# Mutating a nanobody against a YopX domain protein

The surface that this nanobody covered on the YopX protein domain-containing protein was a patch of largely hydrophobic strands, bordered by acidic loops and short helical stretches. Structures and outcomes alike were computed, so every effect on binding is a prediction.

Target: MRDILFKAKRLSDGAWVEGYLYRLHDSLNPFIMLRNRHGEAYEVDPSTVCEYTGLTNRNRKKIFEGDIIRWTNWKGEQKEAPVCYDPEWNRFCVWLNGAESMGANKHLSTSGIEIISNIHDGEGGQ

Starting nanobody: QVQLVESGGGLVQPGRSLRLSCAASGYIRNTLNMAWYRQAPGKQRELVASIISPEFIGYADSVKGRFTISRDNGKNTVYLQMNSLKPEDTAVYYCNVLRSSYWGQGTQVTVSS

Predicted complex (target, then binder):
């Protein structure tokens, strides 16, 4: 059973925080409650909220929505792409051949994934 | 269900610019692949541009260098900046979440003298 986890950038300093996502009735922005005993919670930027895919790489790092990942395909070629959501199949994927080809994707399922960054870590994160 | 509303179309002379907007009425994941399509009368709908993030953008060859797609996740809005418009760009332009049934109603762009 997959943990329902998220990460997002907290508004106070832009640092990534990970945990349980929730909203308060009176709050414009969501919060993330950390998975620690102290119950720490932080207001986060809603535009940076990334869902945990349920997959970890070999270094025990959780792979989240929006992570830019690198892997080697069966031909030995290195590929890089952001982890995206496929609404047709309700699953996480990567788009093959970039946006230029726009049709092909691959279900996110391999353990050979390196996490490089996230789409929200760059300048001009629009 | 999310609704998409396109705007910004119109009648313009060749060489001019237009900016299309696609506003979503509900939450849209930042990692959905958002796209602009166009359909001229009697032709099949064709993909014009797509965007996941500023670093992961695609364009049809016919619009590269002239059109720019962008996305403002804070406003749930996708834009298409169309420069150096040609009569061949005349079409109804549609916004869509790629591989989904989330379609807008379209906005007409007409380029003629």
């Amino acid at each position: 059973m997959r943990d329902i986890l998220f990460k997002a950038k907290r508004l106070s300093d832009g640092a990534w925080v990970e945990g349980y996502l929730y909203r308060l009735h009176d709050s414009l922005n969501p919060f993330i409650m950390l998975r620690n005993r102290h119950g720490e919670a932080y207001e986060v930027d809603p535009s940076t909220v990334c869902e945990y895919t349920g997959l970890t790489n070999r270094n025990r790092k959780k792979i989240f929505e929006g992570d830019i990942i690198r892997w080697t395909n069966w031909k030995g070629e290195q590929k890089e792409a952001p982890v995206c959501y496929d609404p047709e199949w309700n699953r996480f994927c990567v788009w093959l051949n970039g946006a230029e080809s726009m049709g092909a994707n691959k279900h996110l399922s391999t353990s050979g994934i390196e996490i490089i960054s996230n789409i929200h870590d760059g300048e001009g994160g629009q | 269900q999310v609704q998409l509303v396109e705007s910004g179309g119109g009648l313009v002379q060749p060489g001019r610019s237009l900016r299309l907007s696609c506003a979503a009425s509900g939450y849209i994941r930042n990692t959905l692949n958002m796209a602009w399509y166009r359909q001229a009368p009697g032709k099949q709908r064709e993909l014009v541009a797509s965007i996941i993030s500023p670093e992961f953008i695609g364009y049809a060859d016919s619009v590269k260098g002239r059109f720019t797609i962008s996305r403002d996740n804070g406003k749930n809005t996708v834009y298409l900046q169309m420069n150096s418009l040609k009569p061949e760009d005349t079409a109804v332009y549609y916004c869509n979440v790629l591989r989904s049934s989330y379609w807008g109603q379209g906005t007409q762009v007409t380029v003629s003298s």

Numbering is sequential along each chain, without an antibody scheme. At the start, the binder's CDR1 reached the target's Glu51, Glu65 and Tyr85, CDR2 covered Ile68, Pro82 and Trp95, and CDR3 met Asp86 through Glu88. All mutations were in the binder, and each variant was compared with its parent, the best design up to then.

## Arg29 to Ser, Phe56 to Tyr, Arg99 to Ser

This variant was a far poorer predicted binder, with no reliable pose. In the parent, Arg29 (CDR1) formed salt bridges with the target's Glu51 and Glu65, Arg99 (CDR3) did so with Asp86 and Glu88, and Phe56 (CDR2) lay against Ile68 and Pro82. Losing both positive charges plausibly hurt, though no mutation was isolated.

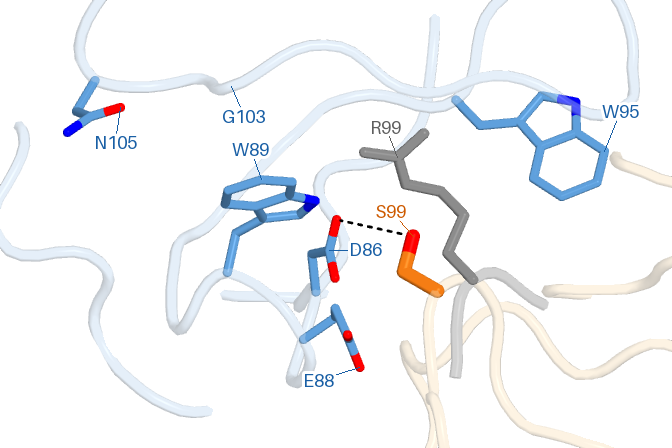
Arg99 to Ser near the target's Asp86, Glu88 and Trp95, with the old side chain gray, the new one orange and target residues blue. Here and below, any dashes link polar atoms that lie close in one sampled model; the discussion ignores those that don't recur across predictions.

## Gly58 to Asn

Asparagine at this CDR2 position was predicted to be helpful, and the variant became the parent. Glycine had made no lasting contact, whereas asparagine grazed the target's loop at Asn97 and Gly98. Meanwhile, the binder's Thr31 lost a backbone hydrogen bond to the target's Tyr85, so the contacts hardly explain the gain.

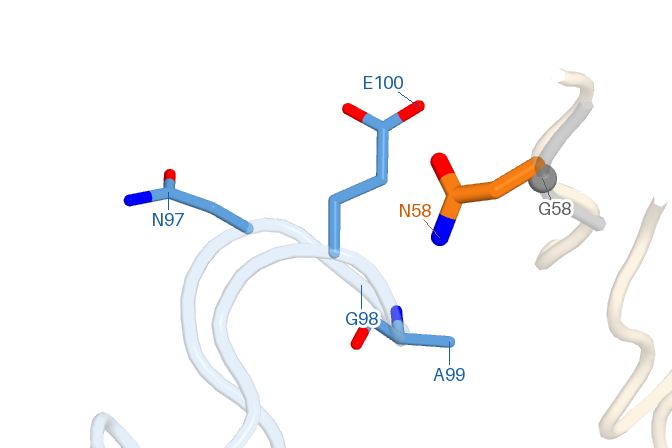
Gly58 to Asn beside the target's Asn97 and Gly98.

## Asn33 to Thr, Phe56 to Tyr, Arg99 to Lys

Together these were predicted to diminish binding, and the pose became uncertain. Asn33 (CDR1) had rested on the target's Trp95. Lysine kept the charge at position 99 but lacks arginine's broad hydrogen-bonding group, while tyrosine added a hydroxyl where Phe56 had met a nonpolar patch. Any of the three could have been responsible.

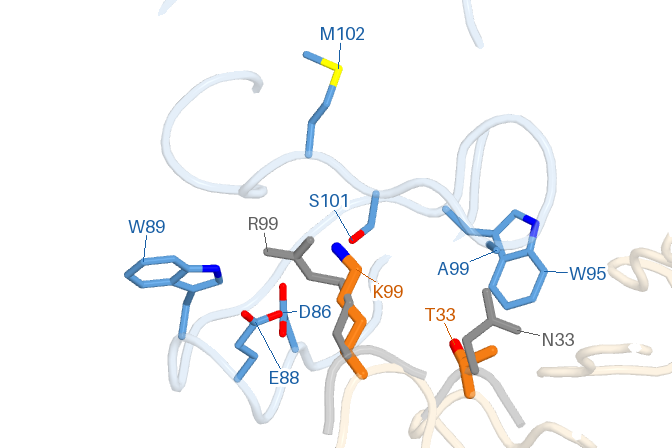
Arg99 to Lys and Asn33 to Thr, with the target's Asp86, Glu88 and Trp95.

## Ile52 to Trp

This CDR2 mutation was predicted to be very harmful. Isoleucine had fitted against the target's Pro82, Cys84 and Trp95, and with tryptophan no dependable pose emerged. The large, rigid ring probably needed more room than the site offered.

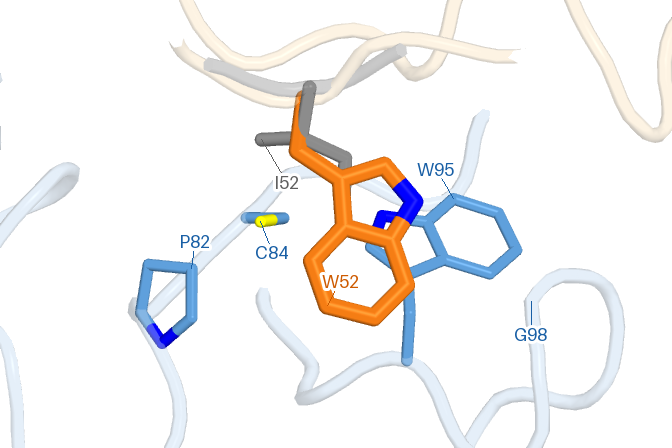
Ile52 to Trp among the target's Pro82, Cys84 and Trp95.

## Phe56 to Val

Valine made a much poorer predicted binder, which could not be placed reliably. The phenyl ring had spanned the target's Ile68, Ala81 and Pro82. Valine is also hydrophobic, but was probably too short to cover them.

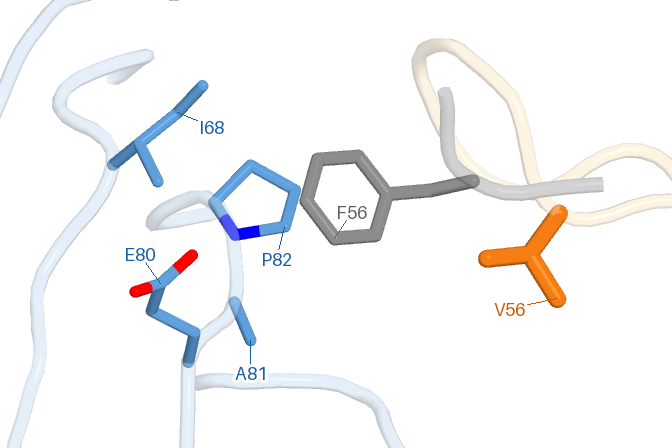
Phe56 to Val facing the target's Ile68, Ala81 and Pro82.

## Ser50 to Leu

Predicted binding was sharply diminished by this CDR2 mutation. Serine had no persistent target contact, yet the leucine variant lacked a credible pose. Crowding near the target's Gly98 is one possible reason: a residue without contacts may still have little room to grow.

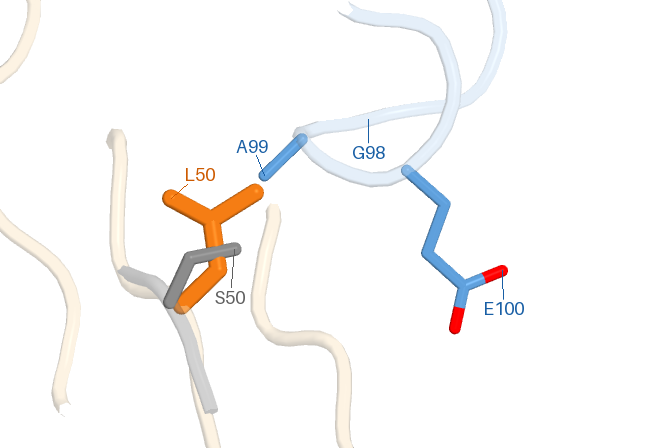
Ser50 to Leu, overlaid on the parent's pose, near the target's Gly98, Ala99 and Glu100.

## Asn33 to Trp, Ile52 to Asp, Asn58 to Asp

The combination was predicted to be severely harmful and gave no trustworthy pose. It added bulk where Asn33 had met the target's Trp95, replaced the hydrophobic Ile52 with a charge, and put another acid near the target's Asn97 and Gly98. Burying a carboxylate is usually costly, but the causes could not be separated.

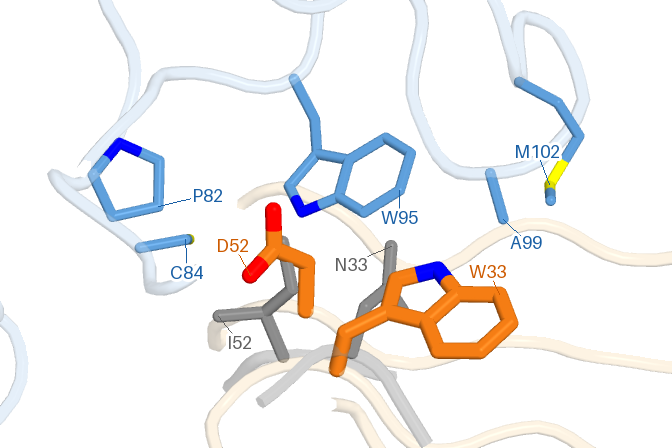
Ile52 to Asp and Asn33 to Trp, overlaid on the parent's pose, with the target's Pro82, Cys84 and Trp95.

## Asn33 to Glu, Arg99 to Leu

This pair gave a far poorer predicted binder, and its placement was unresolved. Leucine could not reproduce the salt bridges from Arg99 to the target's Asp86 and Glu88, and glutamate put a charge where Asn33 had touched Trp95. Both shifted the binder's charge toward negative, which may have suited this acidic region badly.

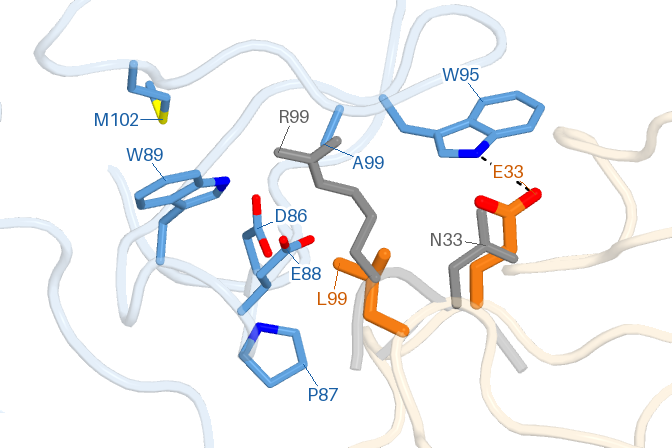
Arg99 to Leu and Asn33 to Glu near the target's Asp86, Glu88 and Trp95.

## Leu32 to Val, Asn33 to Pro, Phe56 to Trp

These mutations were predicted to boost binding, and all were carried forward. In CDR1, Val32 kept leucine's contacts with the target's Tyr85 and Pro87, while Pro33 met Cys84 instead of Trp95. Trp56 extended the ring's coverage to the target's Glu80.

The pose also shifted. The binder's Thr31 regained its backbone bond to Tyr85 and its Val97 reached the target's Pro87. The target's Glu88 lost its contacts with Arg99 but gained a hydrogen bond from the binder's Ser101. A wider ring and a stiffer CDR1 may both have contributed, but the credit belongs to the set.

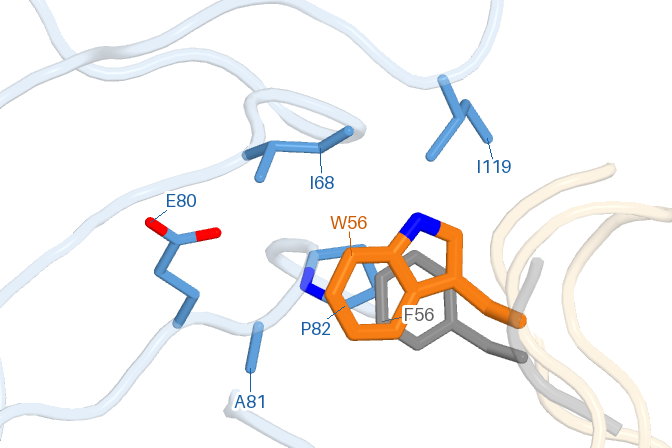
Phe56 to Trp over the target's Ile68, Glu80, Ala81 and Pro82.

## Trp56 to Leu

Leucine was predicted to diminish binding greatly, leaving no convincing pose. Tryptophan had covered the target's Ile68 and Glu80 through Pro82. As with valine, an aliphatic side chain apparently could not replace a broad, flat ring.

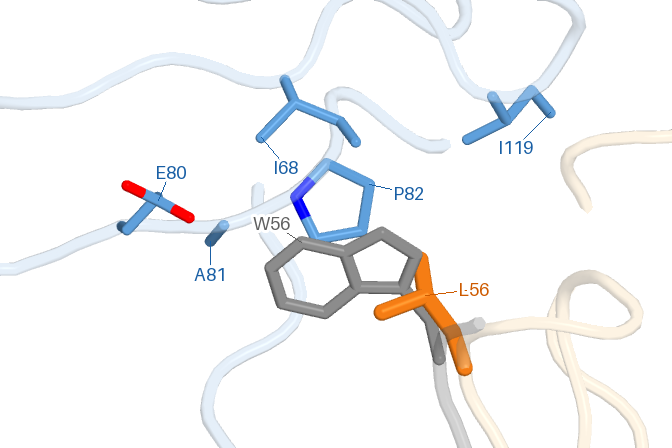
Trp56 to Leu opposite the target's Ile68, Glu80, Ala81 and Pro82.

## Asn30 to Asp, Ser50 to Asp

The double mutant was a poorer predicted binder. Asp30 (CDR1) lost asparagine's hydrogen bond to the backbone of the target's Ser47. Asp50 touched and hydrogen-bonded to the target's Trp95, which serine had only brushed. That gain may have been outweighed by the lost bond or the added negative charge.

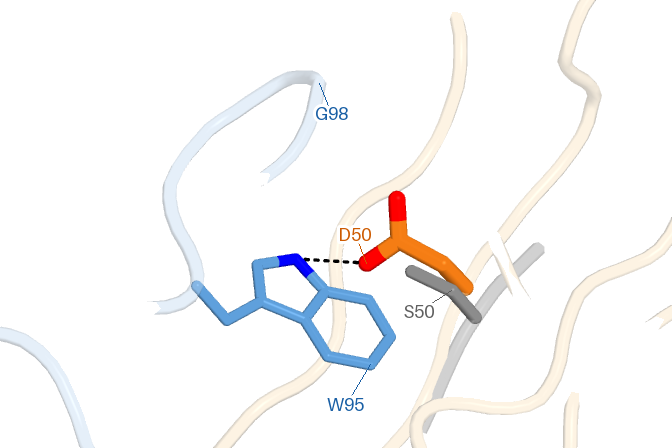
Ser50 to Asp beside the target's Trp95 and Gly98.

## Arg99 to Gly

Removing this side chain was predicted to be harmful. Arginine had by now rested only against the target's Ser101. Glycine skimmed the target's Glu88, which the binder's Ser100 and Tyr102 also came to touch. The contacts leave the loss unexplained, though a general attraction between arginine and the acidic surface may have mattered.

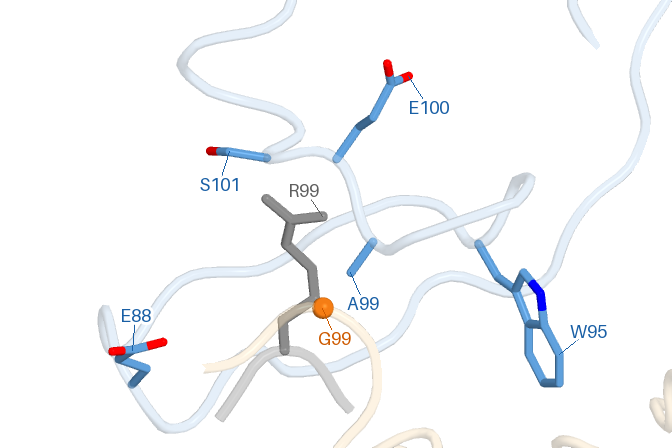
Arg99 to Gly near the target's Glu88 and Ser101.

## Ile52 to Leu, Glu55 to Arg

A better predicted binder resulted, and it became the parent. Leu52 kept the contacts with the target's Pro82, Cys84 and Trp95 and added Ile119 on a helix. Also in CDR2, Glu55 had lightly touched the target's Glu123, whereas Arg55 lightly touched Asp121. Improved packing, the reversal of a repulsive charge, or both could account for the gain.

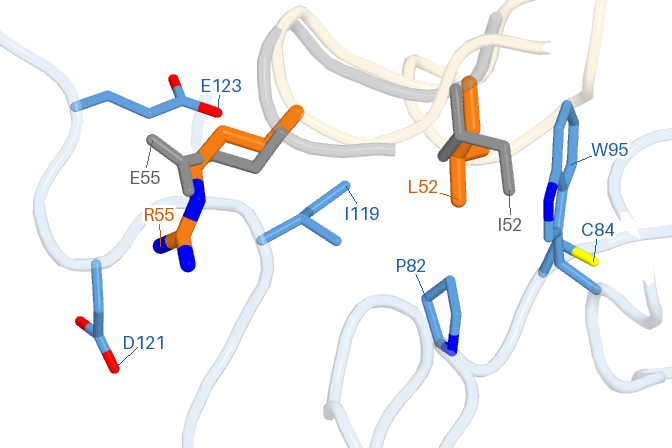
Ile52 to Leu and Glu55 to Arg, with the target's Pro82, Trp95, Ile119, Asp121 and Glu123.

## Ser100 to Gly

Glycine in this CDR3 position was predicted to boost binding and was kept. Both residues made only marginal contact with the target's Glu88, so the contacts offer no explanation. Glycine may have let the loop turn more easily.

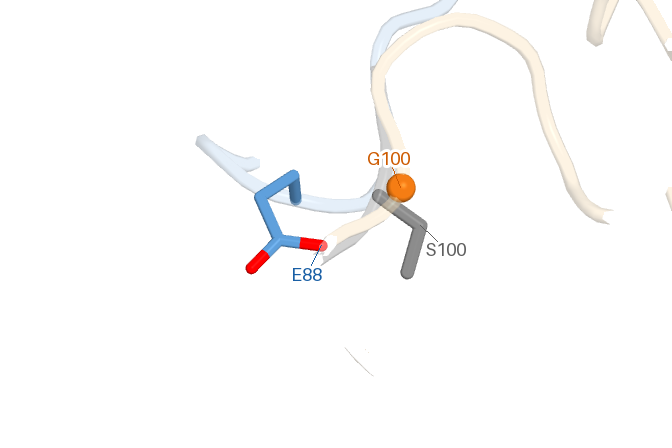
Ser100 to Gly next to the target's Glu88.

## Asn30 to Ser

This mutation was predicted to be harmless but brought no gain, so the parent stayed. Serine traded the hydrogen bond to the target's Ser47 backbone for one to His120. Either small, neutral polar residue seemed able to find a partner.

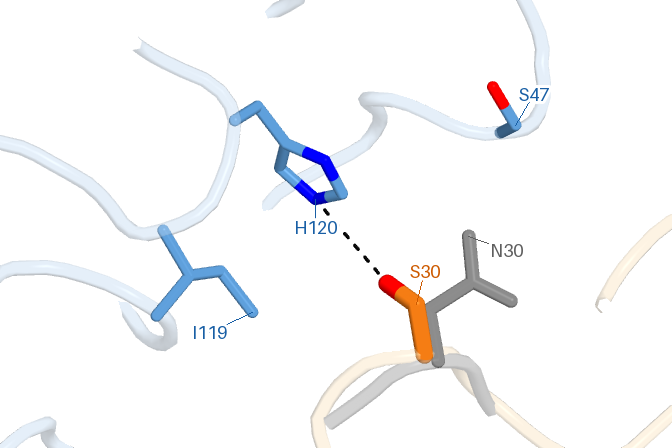
Asn30 to Ser near the target's Ser47 and His120.

## Asn58 to Gly, Arg99 to Pro

Predicted binding was diminished in this variant. Asn58 had settled against the target's Gly98, which glycine only grazed. Pro99 touched the target's Asp86, replacing arginine's faint contacts with Glu88, Ala99 and Ser101. Earlier single mutations had favored both Asn58 and Arg99 over glycine, so both changes may have cost something.

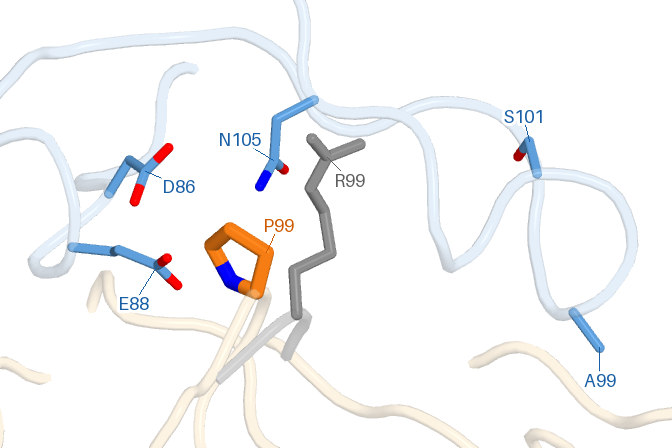
Arg99 to Pro near the target's Asp86, Glu88 and Ser101.

## Arg29 to Tyr

Tyrosine was predicted to be highly harmful. Arginine had formed salt bridges with the target's Glu51 and Glu65 and leaned on Tyr85, whereas tyrosine merely brushed Phe6 and Glu65. This isolated change suggests that the acidic pair needed a positive partner.

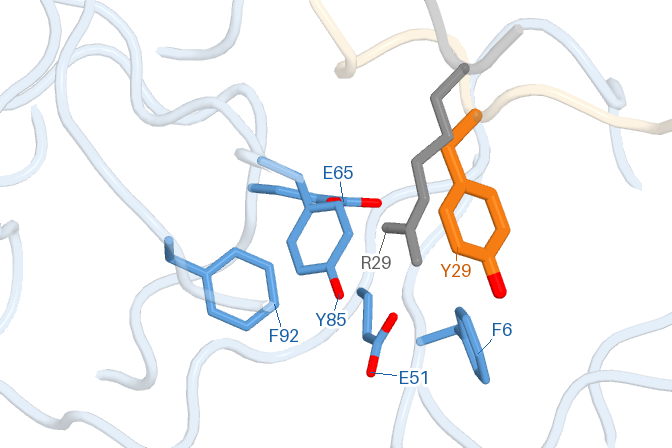
Arg29 to Tyr with the target's Phe6, Glu51, Glu65 and Tyr85.

## The best design

The best design was the Ser100 to Gly variant, which also carried Val32, Pro33, Leu52, Arg55, Trp56 and Asn58. It was a far better predicted binder than the starting nanobody, although confidence in its modeled interface was only moderate.

Final nanobody: QVQLVESGGGLVQPGRSLRLSCAASGYIRNTVPMAWYRQAPGKQRELVASILSPRWINYADSVKGRFTISRDNGKNTVYLQMNSLKPEDTAVYYCNVLRGSYWGQGTQVTVSS

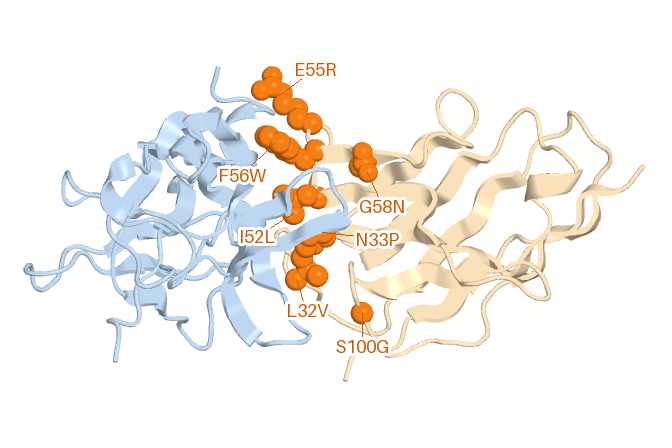
The final complex, with the target pale blue, the binder pale orange and side chains that differ from the start as orange spheres.

## What this target wants from a binder

The predictions favored arginine at binder position 29, facing the target's Glu51 and Glu65, and a broad aromatic ring at 56, over Ile68, Ala81 and Pro82. Tryptophan and phenylalanine both served there, while tyrosine appeared only in poorer combinations. Position 52 suited a medium aliphatic side chain against the target's Pro82 and Trp95.

Around these anchors, the binder's Thr31 hydrogen-bonded to the target's Glu65 and Tyr85, and the compact Val32 and Pro33 covered Cys84, Tyr85, Pro87 and Trp95. The models also favored asparagine or serine at binder position 30, serine at 50, asparagine at 58, arginine at 99 and glycine at 100.

The predictions argued against bulk at 50 or 52, valine or leucine at 56, and losing either Arg29 or Arg99. Every variant that added an acidic residue also fared worse, although each carried more than one mutation.